# Designing a minibinder for AseR

The target is the HTH-type transcriptional repressor AseR from Bacillota.

Target sequence: MTLNSVESKVRFLESLADKTRLRIVEALREREKTVSQLVQELGASQSNISGHLRLLKISGIIKSRQEGKYVYYSLSSSVIAEFLTKLEDLLIAMKREALESA

Starting minibinder: MSLNLSEEEQEQALAKAVYDQPFSEEEAEEIEDEYEAALDPDEFHTLREKAEAIASGELDSVDERIEAMMEILRVQDKNEEVFDEIFERVQAQ

Predicted complex (target, then binder):
């Protein structure tokens, strides 16, 4: 993946531009989890969660490890968690700016 | 057509694309058979073709692999209950 290209940025944003995928990534900020744990936490179907996990892995946002019959998912880097925090900060700042302009 | 994939690898590709979990050879074959029986033929073809393309390394770019996975997700979203029922049946064995 070319980290400095417009195409790379678009790919990254598109991979996260989904309610379920964002919820998965948020759920993984604390610790690694299995599909069953994500299904229970998010309330979505197992096949839907599994498909989104596969997409997130292909895009490089999450990684997995196999232990016996279980697969454990985690963020590929703490940098992903830092990005999410910065996004939250930005959204708060944007809302604050809008209120001050009213 | 999948390049350089054995029959076992082809069966595993489909199961892995849908569930992203390890399955025995027998489980992967059963999953494929169940999807073929339950899905519209065009949807099953799409599911199988895209899963095999991802697994074979035929898709050179991340963008191509993401596009293929998006098509798989479309089939799964349309048939969500079927996919979950098949998973439960295979795991119960």
């Amino acid at each position: 993946m070319t980290l400095n290209s417009v195409e790379s940025k678009v790919r990254f944003l598109e991979s996260l531009a989904d309610k379920t995928r964002l919820r998965i990534v948020e759920a993984l900020r604390e610790r690694e989890k299995t599909v069953s744990q994500l299904v229970q936490e998010l309330g979505a179907s197992q096949s839907n969660i599994s498909g989104h996990l596969r997409l997130l892995k292909i895009s490089g946002i999450i990684k997995s490890r196999q232990e016996g019959k279980y697969v454990y998912y985690s963020l590929s880097s703490s940098v992903i968690a830092e990005f999410l925090t910065k996004l939250e900060d930005l959204l708060i700042a944007m809302k604050r700016e809008a209120l001050e302009s009213a | 057509m999948s390049l350089n994939l054995s029959e076992e690898e082809q069966e595993q590709a489909l199961a892995k694309a849908v569930y992203d979990q390890p399955f025995s050879e027998e489980e992967a074959e059963e999953i494929e058979d169940e999807y073929e029986a339950a899905l519209d033929p065009d949807e099953f073809h799409t599911l199988r073709e895209k899963a095999e393309a991802i697994a074979s390394g035929e898709l050179d770019s991340v963008d191509e692999r993401i596009e293929a996975m998006m098509e798989i997700l479309r089939v799964q979203d349309k048939n969500e209950e079927v996919f979950d029922e098949i998973f439960e049946r295979v795991q119960a064995q």

All structures here come from modelling, and every effect on binding is a prediction from those structures rather than a measurement.

## 1. What does F83L do to the starting design?

Predicted affinity falls. The binder's Phe83, in helix 4, only grazes the target's Ser47, and the leucine variant cannot be placed on the target with confidence. So faint a contact does not explain the loss, though the ring may support the binder's own fold.

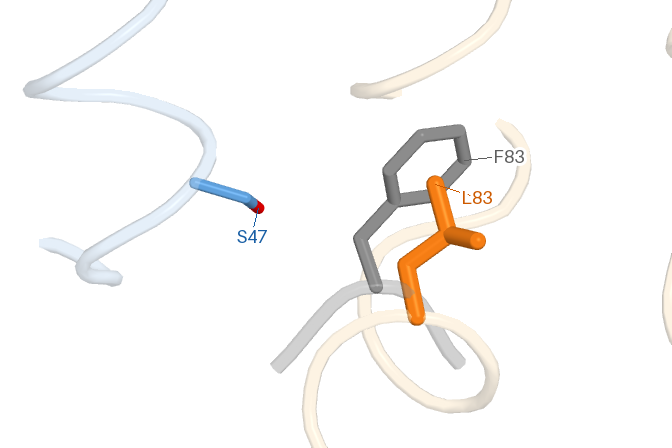
F83L near Ser47, with the variant laid onto the earlier pose; close-ups show the old side chain gray, the new one orange and target residues blue. These views use one predicted model apiece and draw its polar contacts as dashes; the text follows the consensus of the predictions, so the two can differ.

## 2. How does Q76M affect binding?

Predicted binding is improved, and this variant becomes the working design. Gln76 in helix 4 hydrogen-bonds to the backbone of the target's Ser47, whereas methionine lies against Ser47 and Gly51. Glycine leaves room on a helix surface, which a flexible nonpolar chain may cover well. The gain comes despite the binder's Tyr19 losing a backbone hydrogen bond to the target's Ser50.

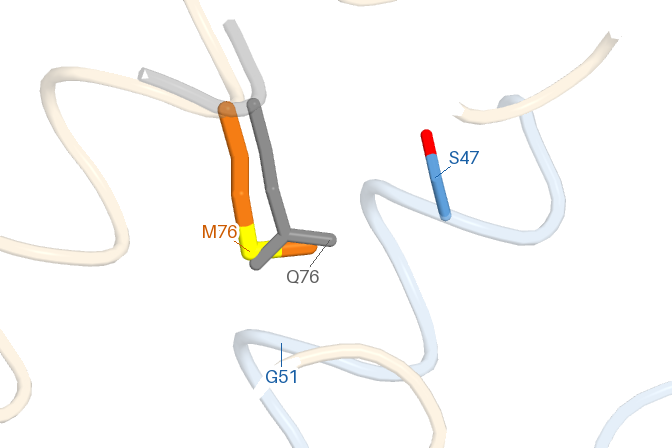
Q76M beside the target's Ser47 and Gly51.

## 3. What follows from Y19L in helix 1?

Predicted binding is essentially unchanged, so Tyr19 stays. The tyrosine now just brushes the target's Ser50, and leucine makes no lasting contact. Elsewhere, the binder's Gln21 gains a hydrogen bond to the target's Tyr73, while some packing on the target's Arg54 and Ile58 is lost. The ring itself seems dispensable.

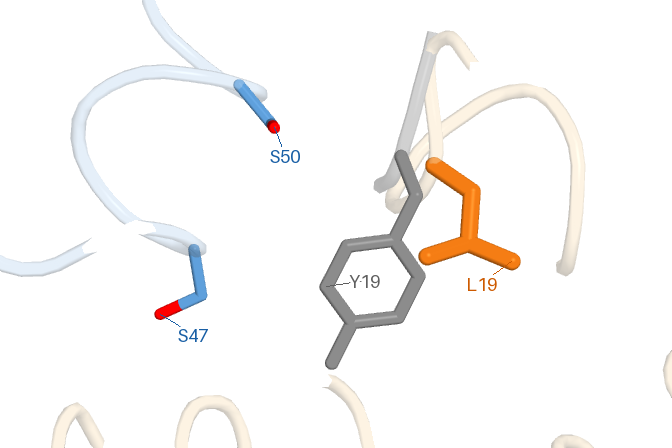
Y19L near the target's Ser47 and Ser50.

## 4. How do M70R and L73W fare together?

Predicted affinity falls sharply, and neither is kept. In helix 4, Met70 rests on the target's Glu14 and Leu55, and Leu73 on its Gly51, His52 and Leu55. Arg70 forms a salt bridge with Glu14, but both new residues lose Leu55, as does the binder's Ile66. Uncovering this hydrophobic patch probably costs more than the charge pair returns, although neither substitution can be blamed individually.

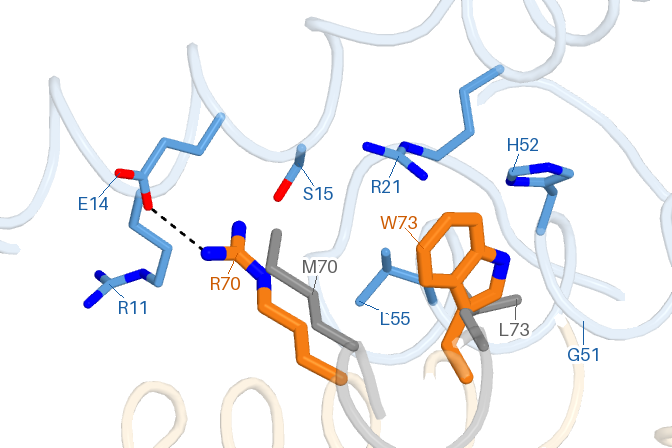
M70R and L73W among target residues including Glu14, Gly51, His52 and Leu55.

## 5. What is the effect of I66V?

Predicted affinity holds about level, and Ile66 remains. This helix 4 residue sits against the target's Arg11, Leu55 and Ser59. Valine keeps those contacts and adds Ile58, with small gains and losses elsewhere. Either branched hydrophobic side chain appears to suit the spot.

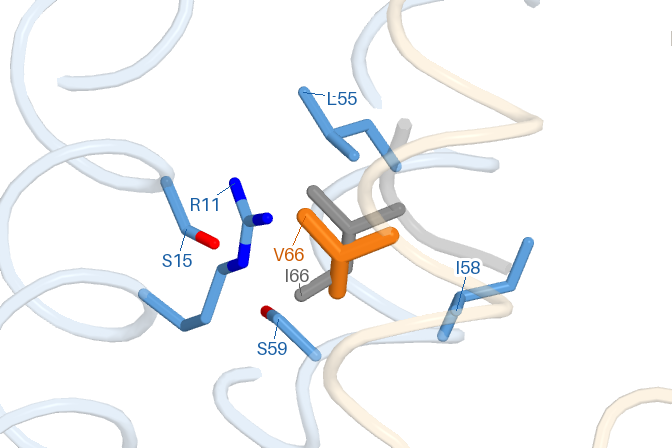
I66V with the target's Arg11, Leu55, Ile58 and Ser59.

## 6. What happens when Q21R is paired with F87V?

The pair reduces predicted binding and is dropped. The binder's loop residue Gln21 lightly touches the target's Val71, while arginine finds no steady partner. In helix 4, Phe87 lies on the target's Gln46, and valine meets both Gln46 and Ser47. The binder's Asp20 also stops packing on the target's Lys57. Added positive charge near that basic patch or the loss of a broad ring could be responsible.

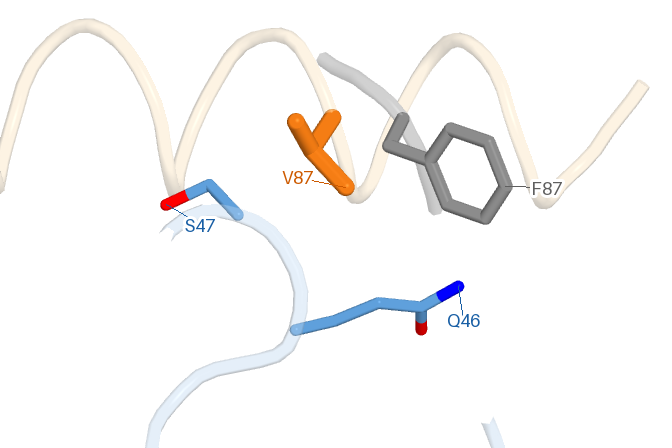
F87V beside the target's Gln46 and Ser47.

## 7. How does the design respond to D77S?

Predicted affinity drops steeply, so Asp77 is retained. This helix 4 aspartate hydrogen-bonds to the target's Asn48. Serine is shorter and uncharged and may not reach that partner, but the variant's placement is too uncertain to confirm this.

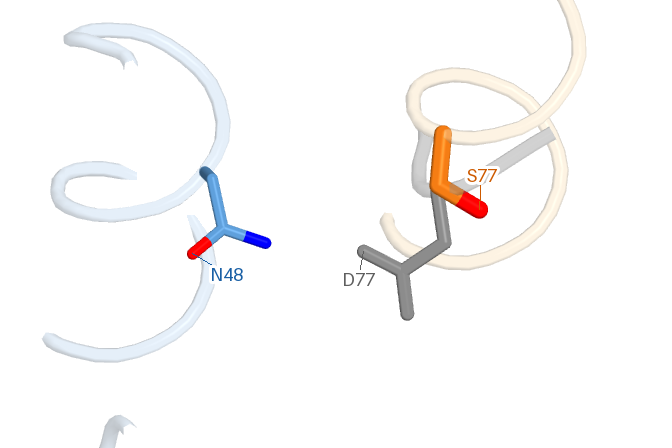
D77S near the target's Asn48, with the variant laid onto the earlier pose.

## 8. What does D84Q change?

It lowers predicted affinity and is set aside. Asp84 in helix 4 hydrogen-bonds to the side chain and backbone of the target's Ser47. Glutamine does likewise and also reaches the backbone of Gln46, so the contacts alone do not explain the decline. These residues begin a target helix, where exposed backbone NH groups may favor a negative charge.

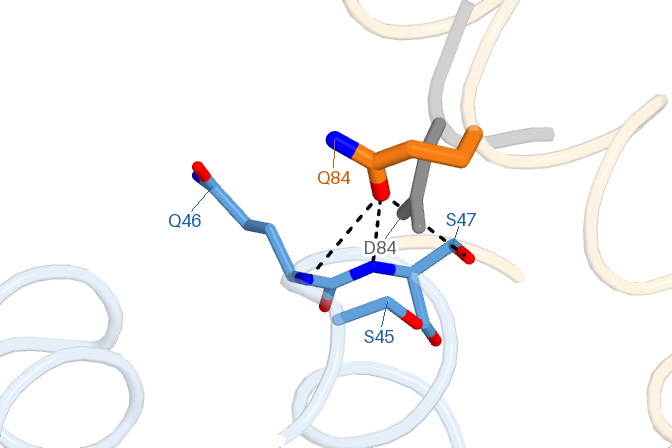
D84Q with the target's Ser45, Gln46 and Ser47.

## 9. How does L73F perform on its own?

Predicted binding is reduced, and Leu73 stays. Phenylalanine touches the same target residues, Gly51, His52 and Leu55, but the binder's Ile54, Ile66 and Met69 lose contact with the target's Ile58, Leu55 and Gly51, respectively. Ile66 picks up Ile58 instead. The same losses accompanied Trp73 in variant 4, suggesting that an aromatic ring here crowds its neighbors out of place.

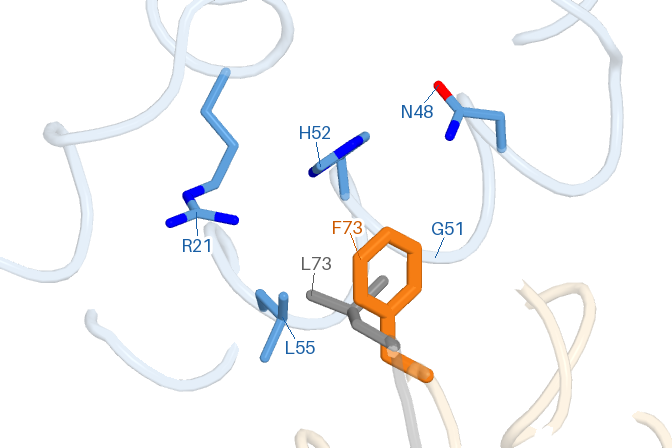
L73F among target residues including Gly51, His52 and Leu55.

## 10. What comes of M69L?

Predicted affinity falls a long way, and the variant is discarded. Met69 in helix 4 stretches across the target's Gly51, Arg54, Leu55 and Ile58. With leucine, no reliable binding arrangement emerges. Its shorter chain branches closer to the backbone and may fit this surface poorly.

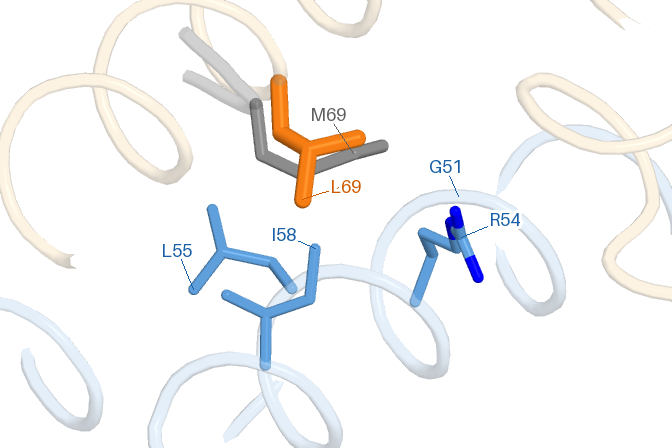
M69L with the target's Gly51, Arg54, Leu55 and Ile58.

## 11. And M69Q, at the same position?

Predicted affinity rises, and Gln69 joins Met76 in the working design. Glutamine still lies along the target's Arg54, Leu55 and Ile58, though it leaves Gly51, and the binder's Glu80 and Asp84 give up some contact with the target's Ser45 and Ser47. Glutamine shares methionine's slender, flexible stem, which leucine lacks, so shape may matter more than hydrophobicity. Its polar tip may also suit the neighboring Arg54, although no hydrogen bond appears.

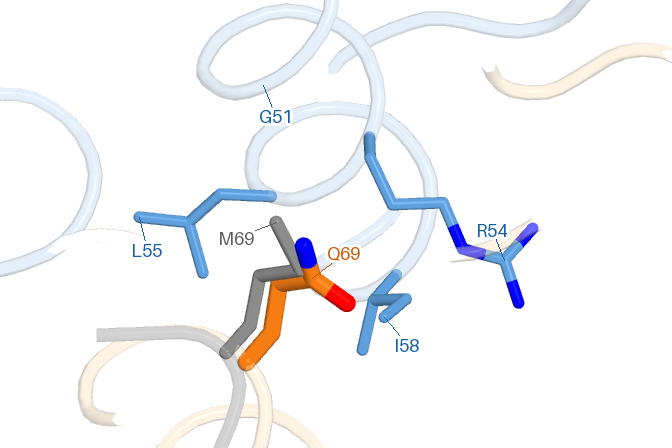
M69Q with the target's Gly51, Arg54, Leu55 and Ile58.

## 12. What difference does D63E make?

Predicted binding barely moves, so Asp63 remains. In helix 4, the aspartate rests against the target's Arg11. The longer glutamate also touches the target's Glu7 and hydrogen-bonds to Ser8. Approaching the like charge of Glu7 may offset that bond.

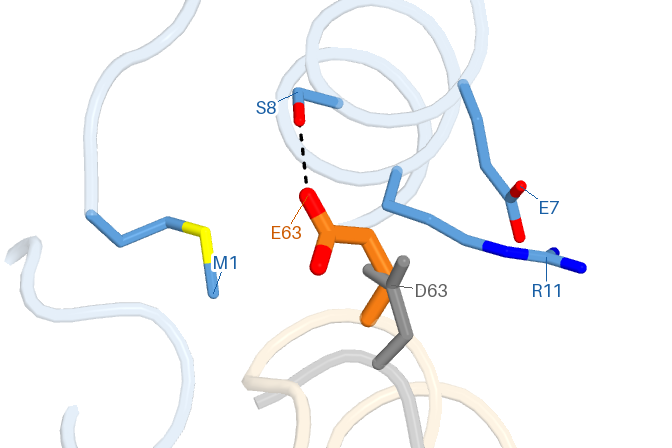
D63E with the target's Met1, Glu7, Ser8 and Arg11.

## 13. What results from R65A?

There is no clear shift in predicted affinity, and Arg65 is left in place. Both arginine and alanine at this helix 4 position only skim the target's Ile58, so the long charged chain seems to contribute little.

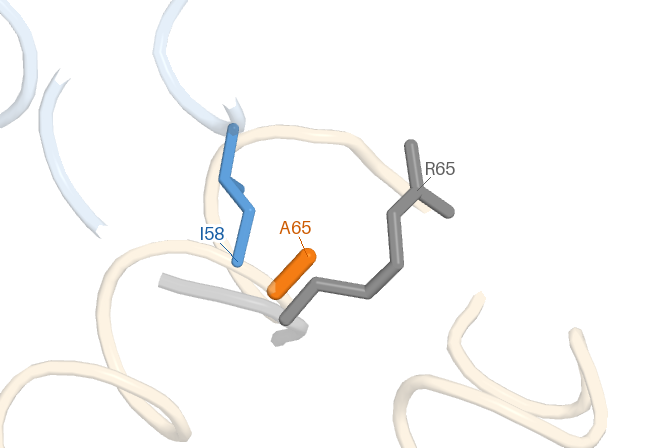
R65A near the target's Ile58.

## 14. How do K16A and D63E behave in combination?

Predicted binding is again about the same, and neither is adopted. Lys16 in helix 1 presses against the target's similarly charged Arg54, which alanine hardly reaches. Glu63 again extends beyond Arg11 to the target's Glu7 and Ser8. Since D63E alone was neutral, K16A probably does little too, perhaps trading lost packing for less repulsion.

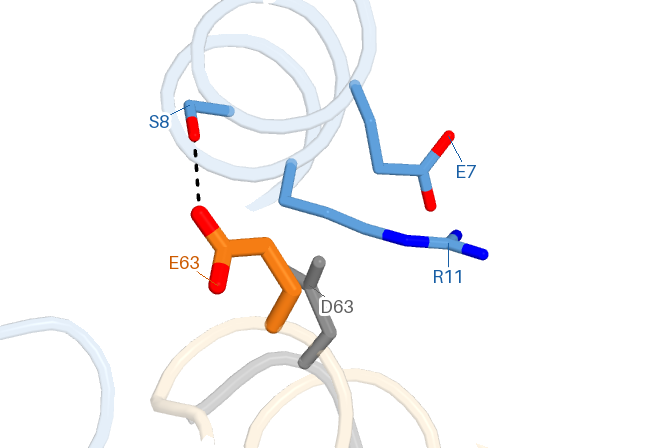
D63E with the target's Glu7, Ser8 and Arg11.

## 15. What do M1S and Y35F do together?

They improve predicted binding, and both enter the working design. Neither the binder's N-terminal residue nor position 35 in helix 2 has steady target contact, before or after. Elsewhere, the binder's Gln21 gains a hydrogen bond to the target's Tyr73, Val62 packs against Arg11, and Glu80 against Ser45. The effect seems indirect and cannot be assigned to either substitution.

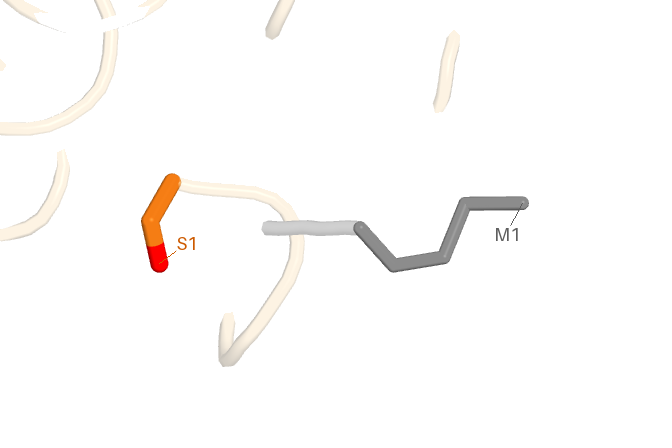
M1S, with the old binder laid onto the new pose and no target residue close enough to draw.

## 16. How does Y19I compare with the working design?

Predicted affinity is much lower, so Tyr19 stays. Isoleucine loses tyrosine's faint touch on the target's Ser50. The binder's Val18 also loses its backbone hydrogen bond to Ser50, and Asp20 its packing on Arg54, although Asp77 regains a bond to Asn48. Because leucine was tolerated earlier, isoleucine's branch next to the backbone may be what disturbs this end of helix 1.

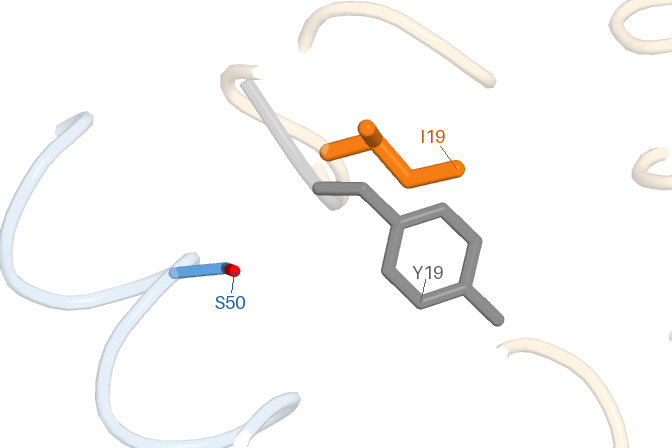
Y19I near the target's Ser50.

## 17. What is the outcome of I54L?

Predicted binding is effectively unchanged, and Ile54 is kept. In helix 3, the isoleucine sits on the target's Ile58, whereas leucine only brushes Ile58 and Arg54. A new hydrogen bond from the binder's Gln69 to Arg54 may compensate.

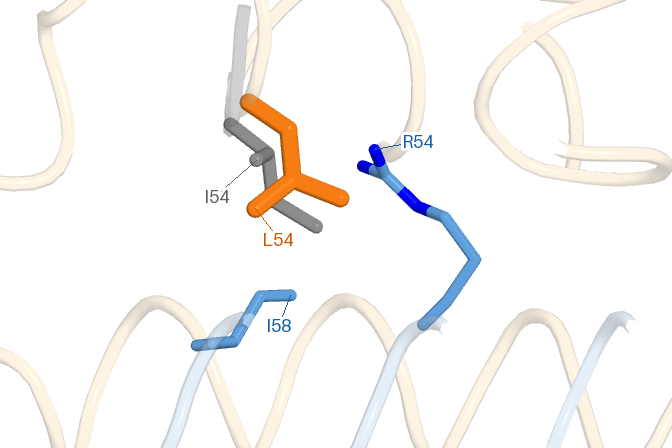
I54L near the target's Arg54 and Ile58.

## The final design and what AseR favors

The best design is variant 15, carrying M1S, Y35F, M69Q and Q76M. Its predicted binding is far better than at the start, and its interface is modelled with confidence.

Final sequence: SSLNLSEEEQEQALAKAVYDQPFSEEEAEEIEDEFEAALDPDEFHTLREKAEAIASGELDSVDERIEAQMEILRVMDKNEEVFDEIFERVQAQ

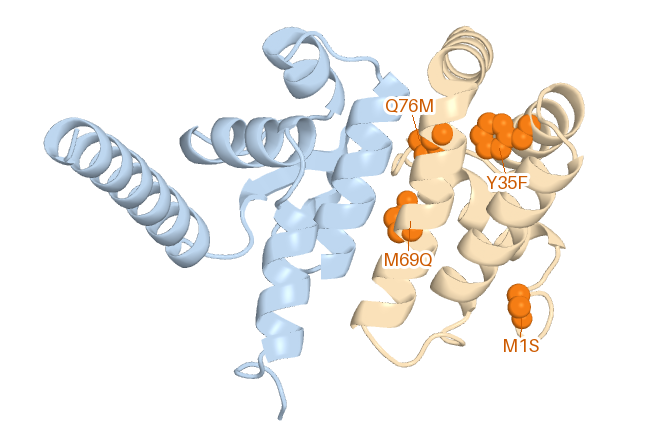
The final complex, with the target pale blue, the binder pale orange and side chains that differ from the start as orange spheres.

The predictions favor a binder whose helix 4 covers the target's Gly51, Leu55 and Ile58. That calls for isoleucine or valine at binder position 66, slender glutamine at 69, leucine at 73 and methionine at 76, with Met70 also resting on Leu55.

Acidic binder residues flank this core. Asp84 and Glu80 engage the target's Ser45–Ser47 stretch, and Asp63 pairs with Arg11. Asp20, never varied, bridges to the target's Arg54 and Lys57 and hydrogen-bonds to Tyr73. Asp77 and Phe83 are worth keeping, though neither holds a steady contact in the final model.

The predictions disfavor aromatic bulk at binder position 73, leucine at 69, isoleucine at 19, and the neutral replacements tried for Asp77 and Asp84. Extra contacts alone do not ensure better predicted binding, especially when packing around the target's Leu55 suffers.